# Shaping a minibinder against dihydropteroate synthase

The binder covers a largely polar surface of dihydropteroate synthase from Bacillota, an enzyme of folate synthesis. An exposed helix runs through this patch, mixing charged, polar and hydrophobic side chains, with loops alongside it.

Target sequence: MKPSFLDIPDLETAREEIAKVGASPVSIKIMAPKAVFRVIKVYNLSPSAANILKQEMLSKGGEAAVGAQVVNCKQDKTDVILMGTLAQFRKVLKNLKIQPAGLSTLAKELEQLLTNSGTVL

The binder is a helical protein of 79 residues that meets this surface with its second and third helices and the loop between them.

Starting sequence: MNKIEKLFEEIYEAIDELKKKDEKKSKKAKFIADNLDILYEYYMEKKKKDDGFLSERAQKDLADDLSEMKKVVKEKIKN

Co-folded model of the target and the binder:
């Protein structure tokens, strides 16, 4: 019973590997987006935008690296690194679409980026 | 009133004091206030809605950030 790494670059590969375990079609659909992990850099966010984005990511089980001196308003702008599964991003994007400070536009950009990288949202 | 809401109030009070200093400090106070207004509205909407409030981890993170923001504003008042 020797463990090994899987390389799961996209949703199709996730479905295939989970199917090899013998999971039901419903389970494959639910679990596959939890097996796809993405690290995304977004640029030049205001303190409020960065803070809200971080709160949404954390609340959905993801992660966000932000400039500490921006979220306290000592500095004006930060880049942000988002880290999460596709399932987590789906939840975050839904909530982000109704947020102010340019976050609704960012949500559309992220959705397109994730779709173009070989994942169907 | 919980810890996060008390922090919001304390920062707004400090911002009001910072506005009264000089033109540079008044510009900084407005920048902080504009961002704080957006963040406050976001927090209050999450609290009102039955569609999920901030997780405990997110709430702790927000409280820490607000505590640091209060320190920044108070430092600006003195300098």
């Amino acid at each position: 019973m020797k463990p090994s790494f899987l390389d799961i670059p996209d949703l199709e590969t996730a479905r295939e590997e989970i199917a090899k375990v013998g999971a039901s079609p419903v389970s494959i659909k639910i679990m596959a987006p939890k097996a796809v992990f993405r690290v995304i850099k977004v640029y030049n966010l205001s303190p409020s935008a960065a803070n809200i984005l971080k709160q949404e990511m954390l609340s959905k089980g993801g992660e966000a690296a932000v400039g500490a001196q921006v979220v306290n308003c000592k500095q004006d702008k930060t880049d942000v690194i988002l880290m999460g599964t596709l399932a987590q991003f789906r939840k975050v994007l839904k909530n982000l679409k109704i947020q102010p400070a340019g976050l609704s536009t960012l949500a559309k950009e992220l959705e397109q980026l994730l779709t173009n990288s070989g994942t169907v949202l | 009133m919980n810890k996060i809401e008390k922090l919001f109030e304390e920062i707004y009070e400090a911002i009001d004091e910072l506005k009264k200093k000089d033109e540079k400090k008044s510009k900084k106070a407005k920048f902080i206030a504009d961002n704080l207004d957006i963040l406050y509205e976001y927090y209050m909407e999450k609290k009102k809605k039955d569609d999920g409030f901030l997780s405990e981890r997110a709430q702790k993170d927000l409280a820490d950030d607000l505590s640091e923001m209060k320190k920044v504003v108070k430092e600006k008042i003195k300098n």

All structures and binding effects here are computed, not measured, and may be mistaken. Each mutant is made from and compared with the current lead, the best design so far. Mutations always refer to the binder.

## S55N, R57A and V72E

This mutant is predicted to bind much worse than the starting design. In the loop, Asn55 trades the serine's backbone hydrogen bond to target Ser59 for a bond to the backbone of target Leu58. In helix 3, Ala57 loses the salt bridge to target Glu63 and most of the packing against Leu58. Glu72 gains a salt bridge to target Lys74, apparently too little to compensate.

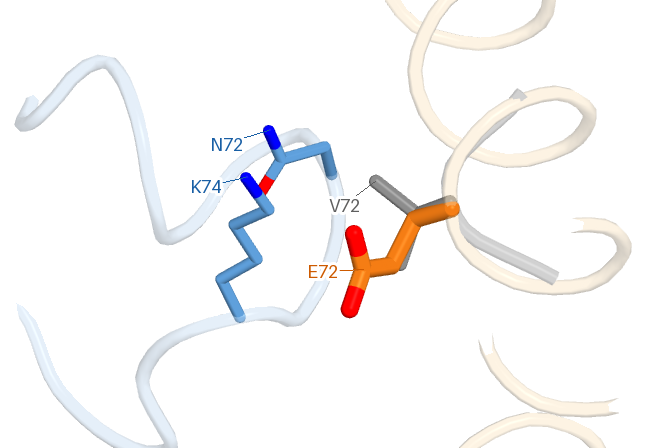
V72E beside target Asn72 and Lys74, with the old side chain gray, the new one orange and target residues blue. Throughout, dashed lines are the polar contacts of just the one model drawn; the text follows the consensus of the predictions, so the two can differ.

## D61L

D61L, in helix 3, is predicted to impair binding severely. The aspartate forms a salt bridge with target Lys54 and a hydrogen bond with target Gln55. Leucine can make neither and only grazes the surface, while binder Ser55 and Arg57 also lose contacts. This suggests that position 61 needs a polar group.

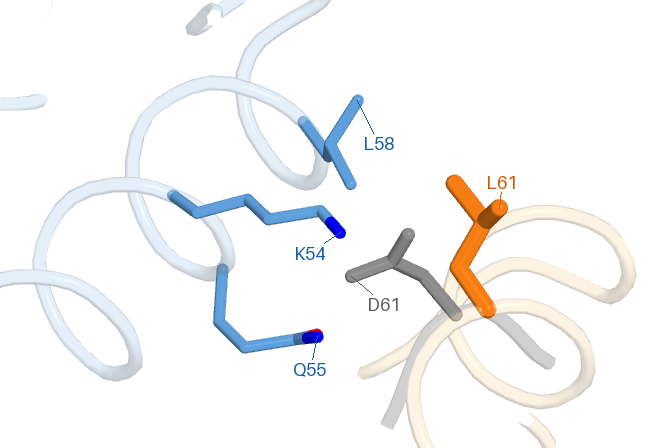
D61L with target Lys54, Gln55 and Leu58.

## Y42F, R57F and D61N

Predicted binding is reduced with these three mutations. Each keeps its packing but removes a polar interaction: Phe42 in helix 2 lacks the hydroxyl that bonds to target Glu56, and Phe57 and Asn61 give up salt bridges to target Glu63 and Lys54, respectively. Their individual costs cannot be separated.

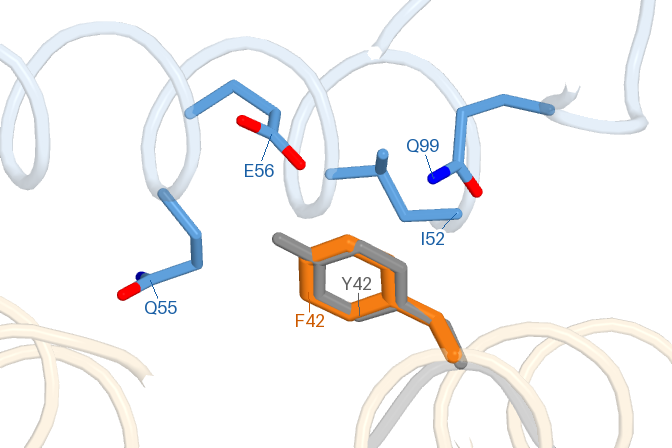
Y42F among target Ile52, Gln55, Glu56 and Gln99.

## F31K, N35L and L39V

This helix 2 mutant is predicted to bind more weakly. Lys31 exchanges aromatic packing against target Pro47 and Asp76 for a salt bridge to Asp76. Leu35 keeps a backbone hydrogen bond to target Ser48 but lacks the amide that bonds to both its backbone and side chain. Val39 still touches target Asn51 and adds Ser48. The new contacts seem not to repay the losses.

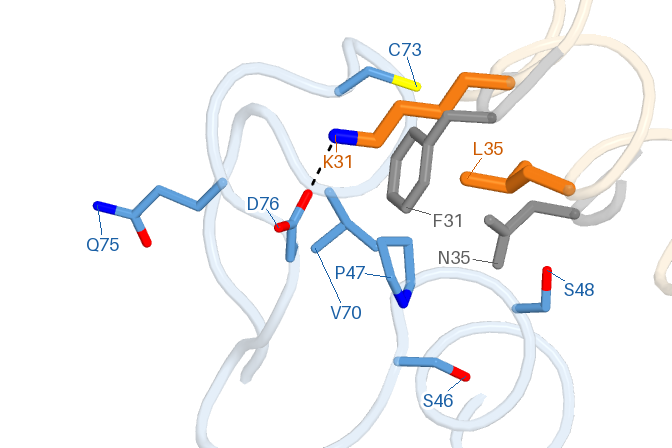
N35L and F31K near target Pro47, Ser48, Cys73 and Asp76.

## F31I, K46L and D65E

Together, these mutations are predicted to weaken binding greatly. Ile31 has no lasting contact with the target, Leu46 in helix 2 loses the salt bridge to target Glu56, and Glu65 in helix 3 only brushes target Val71, against which the aspartate rests. The interface loosens in three places at once.

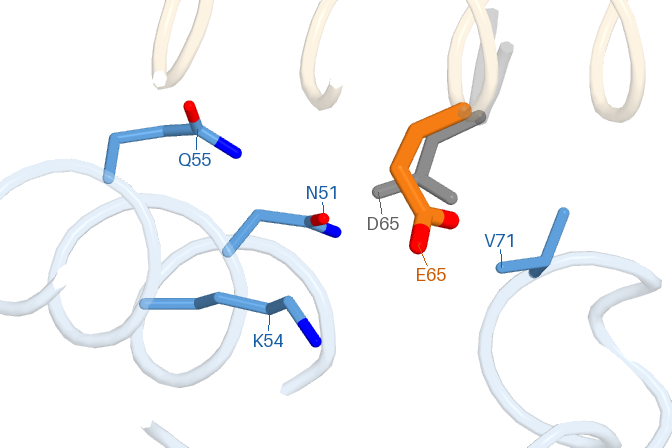
D65E with target Asn51, Lys54, Gln55 and Val71.

## I32E, D61L and L62K

This combination is predicted to bind far worse. No reliable bound arrangement emerges, so its contacts cannot be read. It repeats the damaging D61L and puts charges in place of Ile32, which lies against target Cys73, and Leu62, which sits near target Asn51 and Gln55.

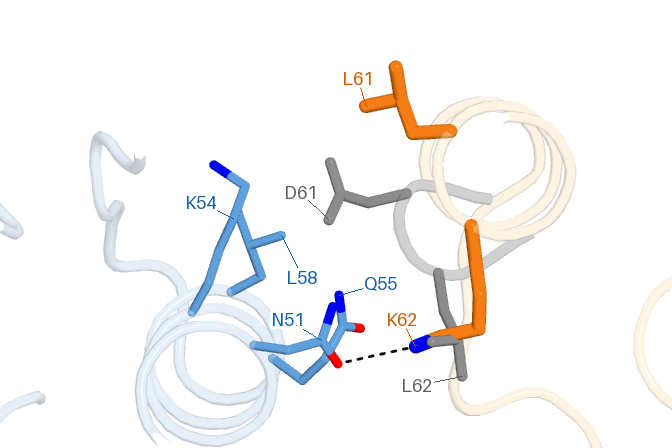
D61L and L62K with target Asn51, Lys54, Gln55 and Leu58.

## G52D

G52D, in the loop, is predicted to improve binding. Glycine makes no steady contact here, whereas aspartate forms a salt bridge with target Lys60 and a hydrogen bond with target Asn95. A negative charge may be especially welcome because Lys60 also lies near the binder's positive Lys46. This mutant replaces the starting design as the current lead.

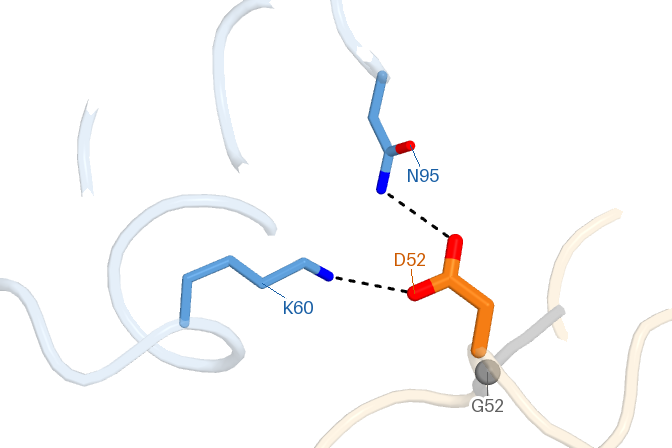
G52D beside target Lys60 and Asn95.

## S55L

With S55L, predicted binding is sharply reduced. Leucine still touches target Ser59, but the hydrogen bond from the binder's backbone to that residue disappears. A side chain can affect a backbone bond indirectly, and the small serine probably lets the loop settle where this one can form. Asn55 loses it too.

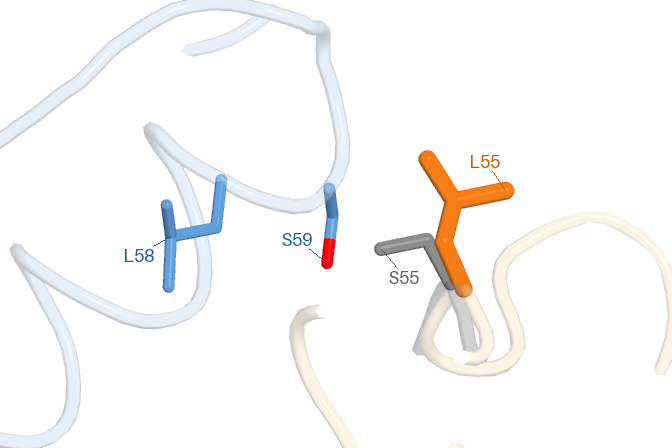
S55L beside target Leu58 and Ser59.

## E17I, D65N and V72Y

This mutant is predicted to bind more tightly. Asn65 stays against target Val71 and adds a hydrogen bond to target Asn51, as suits an amide that can both donate and accept. Tyr72 lies against target Cys73 and Lys74, where valine touches Asn72 and Lys74. Position 17, in helix 1, makes no steady contact before or after.

Elsewhere, binder Ala58 gains packing against target Gln55, and Asp61 loses its salt bridge to target Lys54. No single mutation can take the credit, and all three join G52D in the current lead.

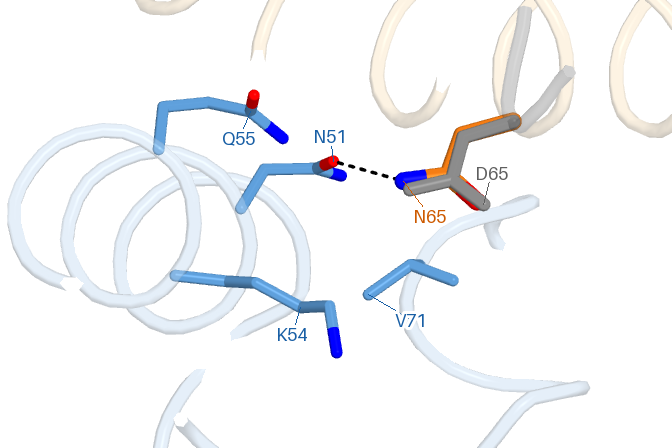
D65N with target Asn51, Lys54, Gln55 and Val71.

## D61N

Predicted binding is essentially unchanged by D61N. Like the aspartate, asparagine rests against target Lys54 and Leu58 and hydrogen-bonds to Gln55. With the salt bridge already absent, size and hydrogen bonding appear to matter more than charge. The current lead keeps Asp61.

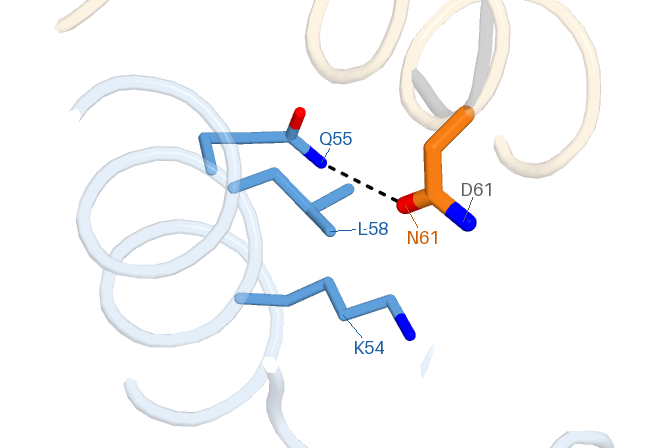
D61N with target Lys54, Gln55 and Leu58.

## L39Y

The L39Y mutant is predicted to bind much more weakly. Leucine touches only target Asn51, while tyrosine also reaches Ile52 and Gln55. However, binder Asp52 loses both its partners, Ile32 leaves target Cys73, and Arg57 approaches the like charge of target Lys54. The larger ring may shift the binder, gaining local contact at the expense of the wider fit.

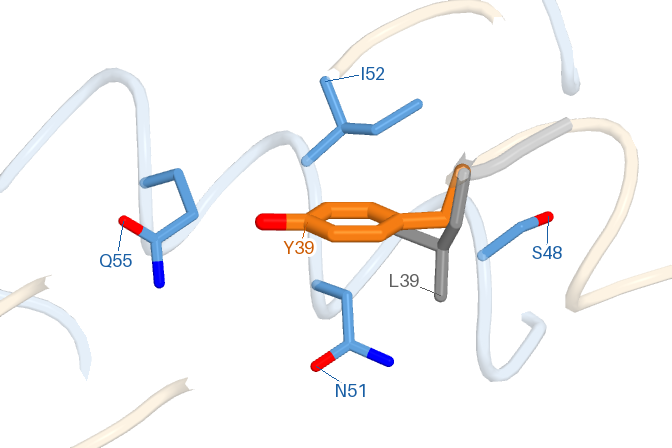
L39Y among target Ser48, Asn51, Ile52 and Gln55.

## N35L, L39N and Y42V

These helix 2 mutations are predicted to impair binding greatly. The binder cannot be placed with confidence, so the explanation rests on what is removed: the Asn35 amide that bonds to target Ser48, the leucine against target Asn51, and the Tyr42 ring that spans target Ile52, Gln55, Glu56 and Gln99.

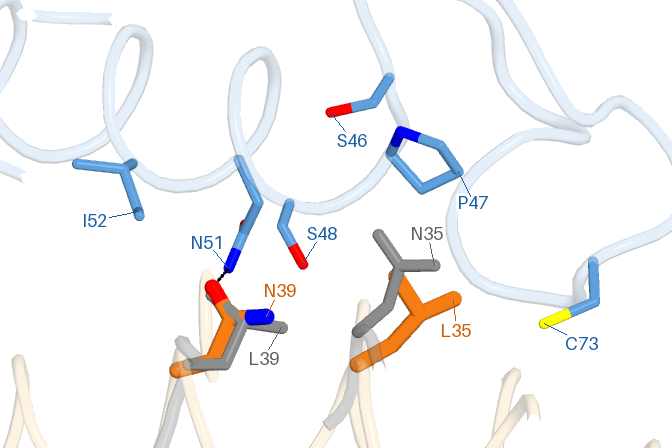
N35L and L39N near target Pro47, Ser48, Asn51 and Cys73.

## F53I, L54F and E68R

This mutant is predicted to bind worse. In helix 3, Arg68 keeps the contact with target Asn72 and adds packing and a hydrogen bond to the backbone of target Ala68. In the loop, positions 53 and 54 lose their faint contacts, and Asp52 and Ser55 lose their polar bonds. Phe53 and Leu54 may help shape the loop, though neither is tested alone.

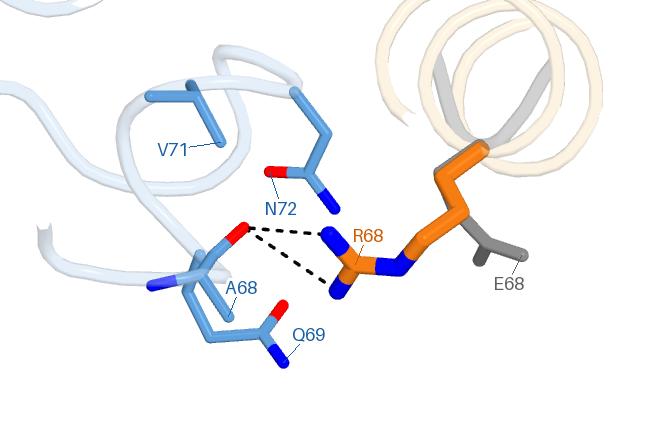
E68R near target Ala68, Gln69, Val71 and Asn72.

## I38S, L54H and L62D

Predicted binding is greatly reduced for this mutant, which yields no dependable model of the complex. In the current lead, Ile38 of helix 2 rests against target Ser48, while Leu54 and Leu62 hardly reach the target. Making all three polar might disturb the binder's own packing, but the contacts do not settle the cause.

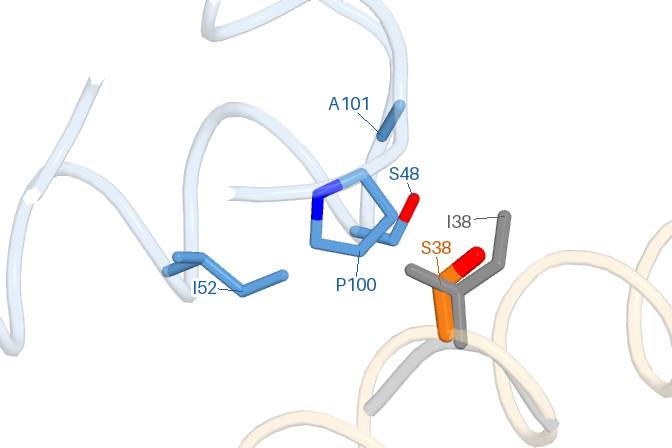
I38S near target Ser48, Ile52, Pro100 and Ala101.

## A58N, D61Y and Y72I

This helix 3 mutant is predicted to bind far more weakly. Asn58 adds hydrogen bonds to target Gln55, but the bulky Tyr61 loses its own bond to that residue and its packing against target Leu58. Ile72 touches target Asn72 instead of Cys73. Binder Asp52 and Ser55 also lose hydrogen bonds, so a local gain again accompanies losses in the loop.

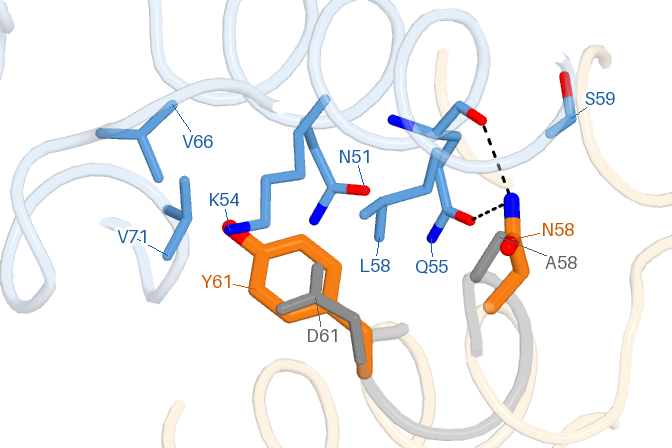
D61Y and A58N near target Lys54, Gln55, Leu58 and Ser59.

## S55L, R57L and N65W

These mutations are predicted to make binding much worse. Trp65 spreads over target Ala50, Asn51, Val66 and Val71 but gives up the hydrogen bond to Asn51. Leu55 again loses the backbone bond to target Ser59, and Leu57 cannot pair with target Glu63. Since S55L is very costly alone, the tryptophan's own effect remains unclear.

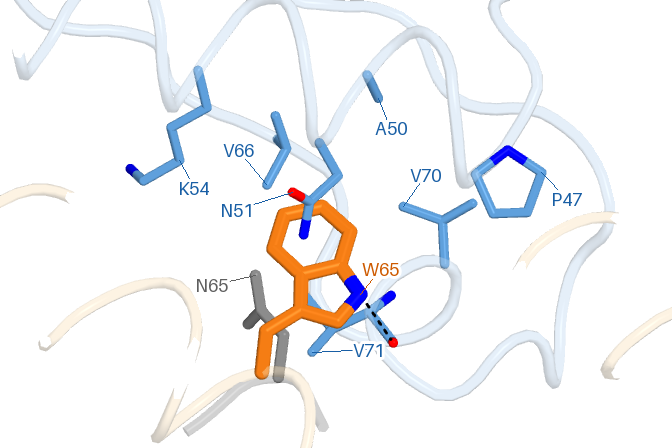
N65W among target Ala50, Asn51, Val66 and Val71.

## The final design and what this target wants

The best design overall carries E17I, G52D, D65N and V72Y. It is predicted to bind far better than the starting design, and its interface is modelled with confidence.

Final sequence: MNKIEKLFEEIYEAIDILKKKDEKKSKKAKFIADNLDILYEYYMEKKKKDDDFLSERAQKDLADNLSEMKKYVKEKIKN

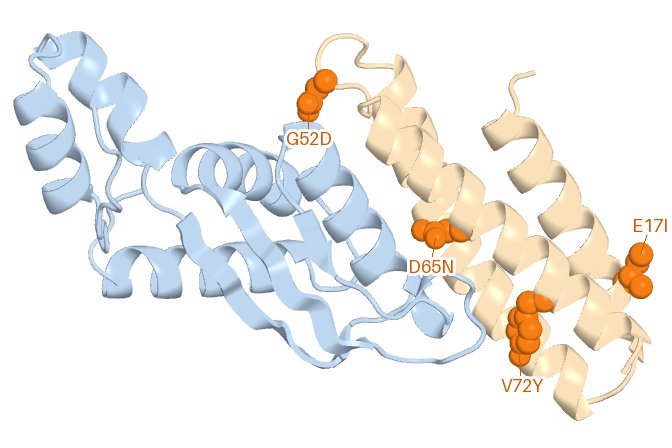
The final complex, with the target pale blue, the binder pale orange and side chains that differ from the start as orange spheres.

Along helix 2, the predictions favor keeping Phe31 against target Pro47, the Asn35 amide at target Ser48, and Tyr42 and Lys46 paired with target Glu56, although these are tested only in combinations. At position 39, leucine is much preferred to the larger tyrosine.

In the loop, single mutations give clearer guidance: an aspartate at 52 to reach target Lys60 and Asn95, and a small serine at 55 whose backbone bonds to target Ser59.

Along helix 3, the predictions favor a compact hydrogen-bonding residue at 61, aspartate or asparagine in the final design, facing target Gln55. Combined mutations also support Arg57 opposite target Glu63, an amide at 65 for target Asn51, and tyrosine at 72 against target Cys73 and Lys74.

The predictions argue against replacing polar partners with hydrophobic side chains, adding bulk at the center of the interface, or making several hydrophobic positions polar at once. On this surface, they tend to favor a new contact when the loop's bonds to the target survive it.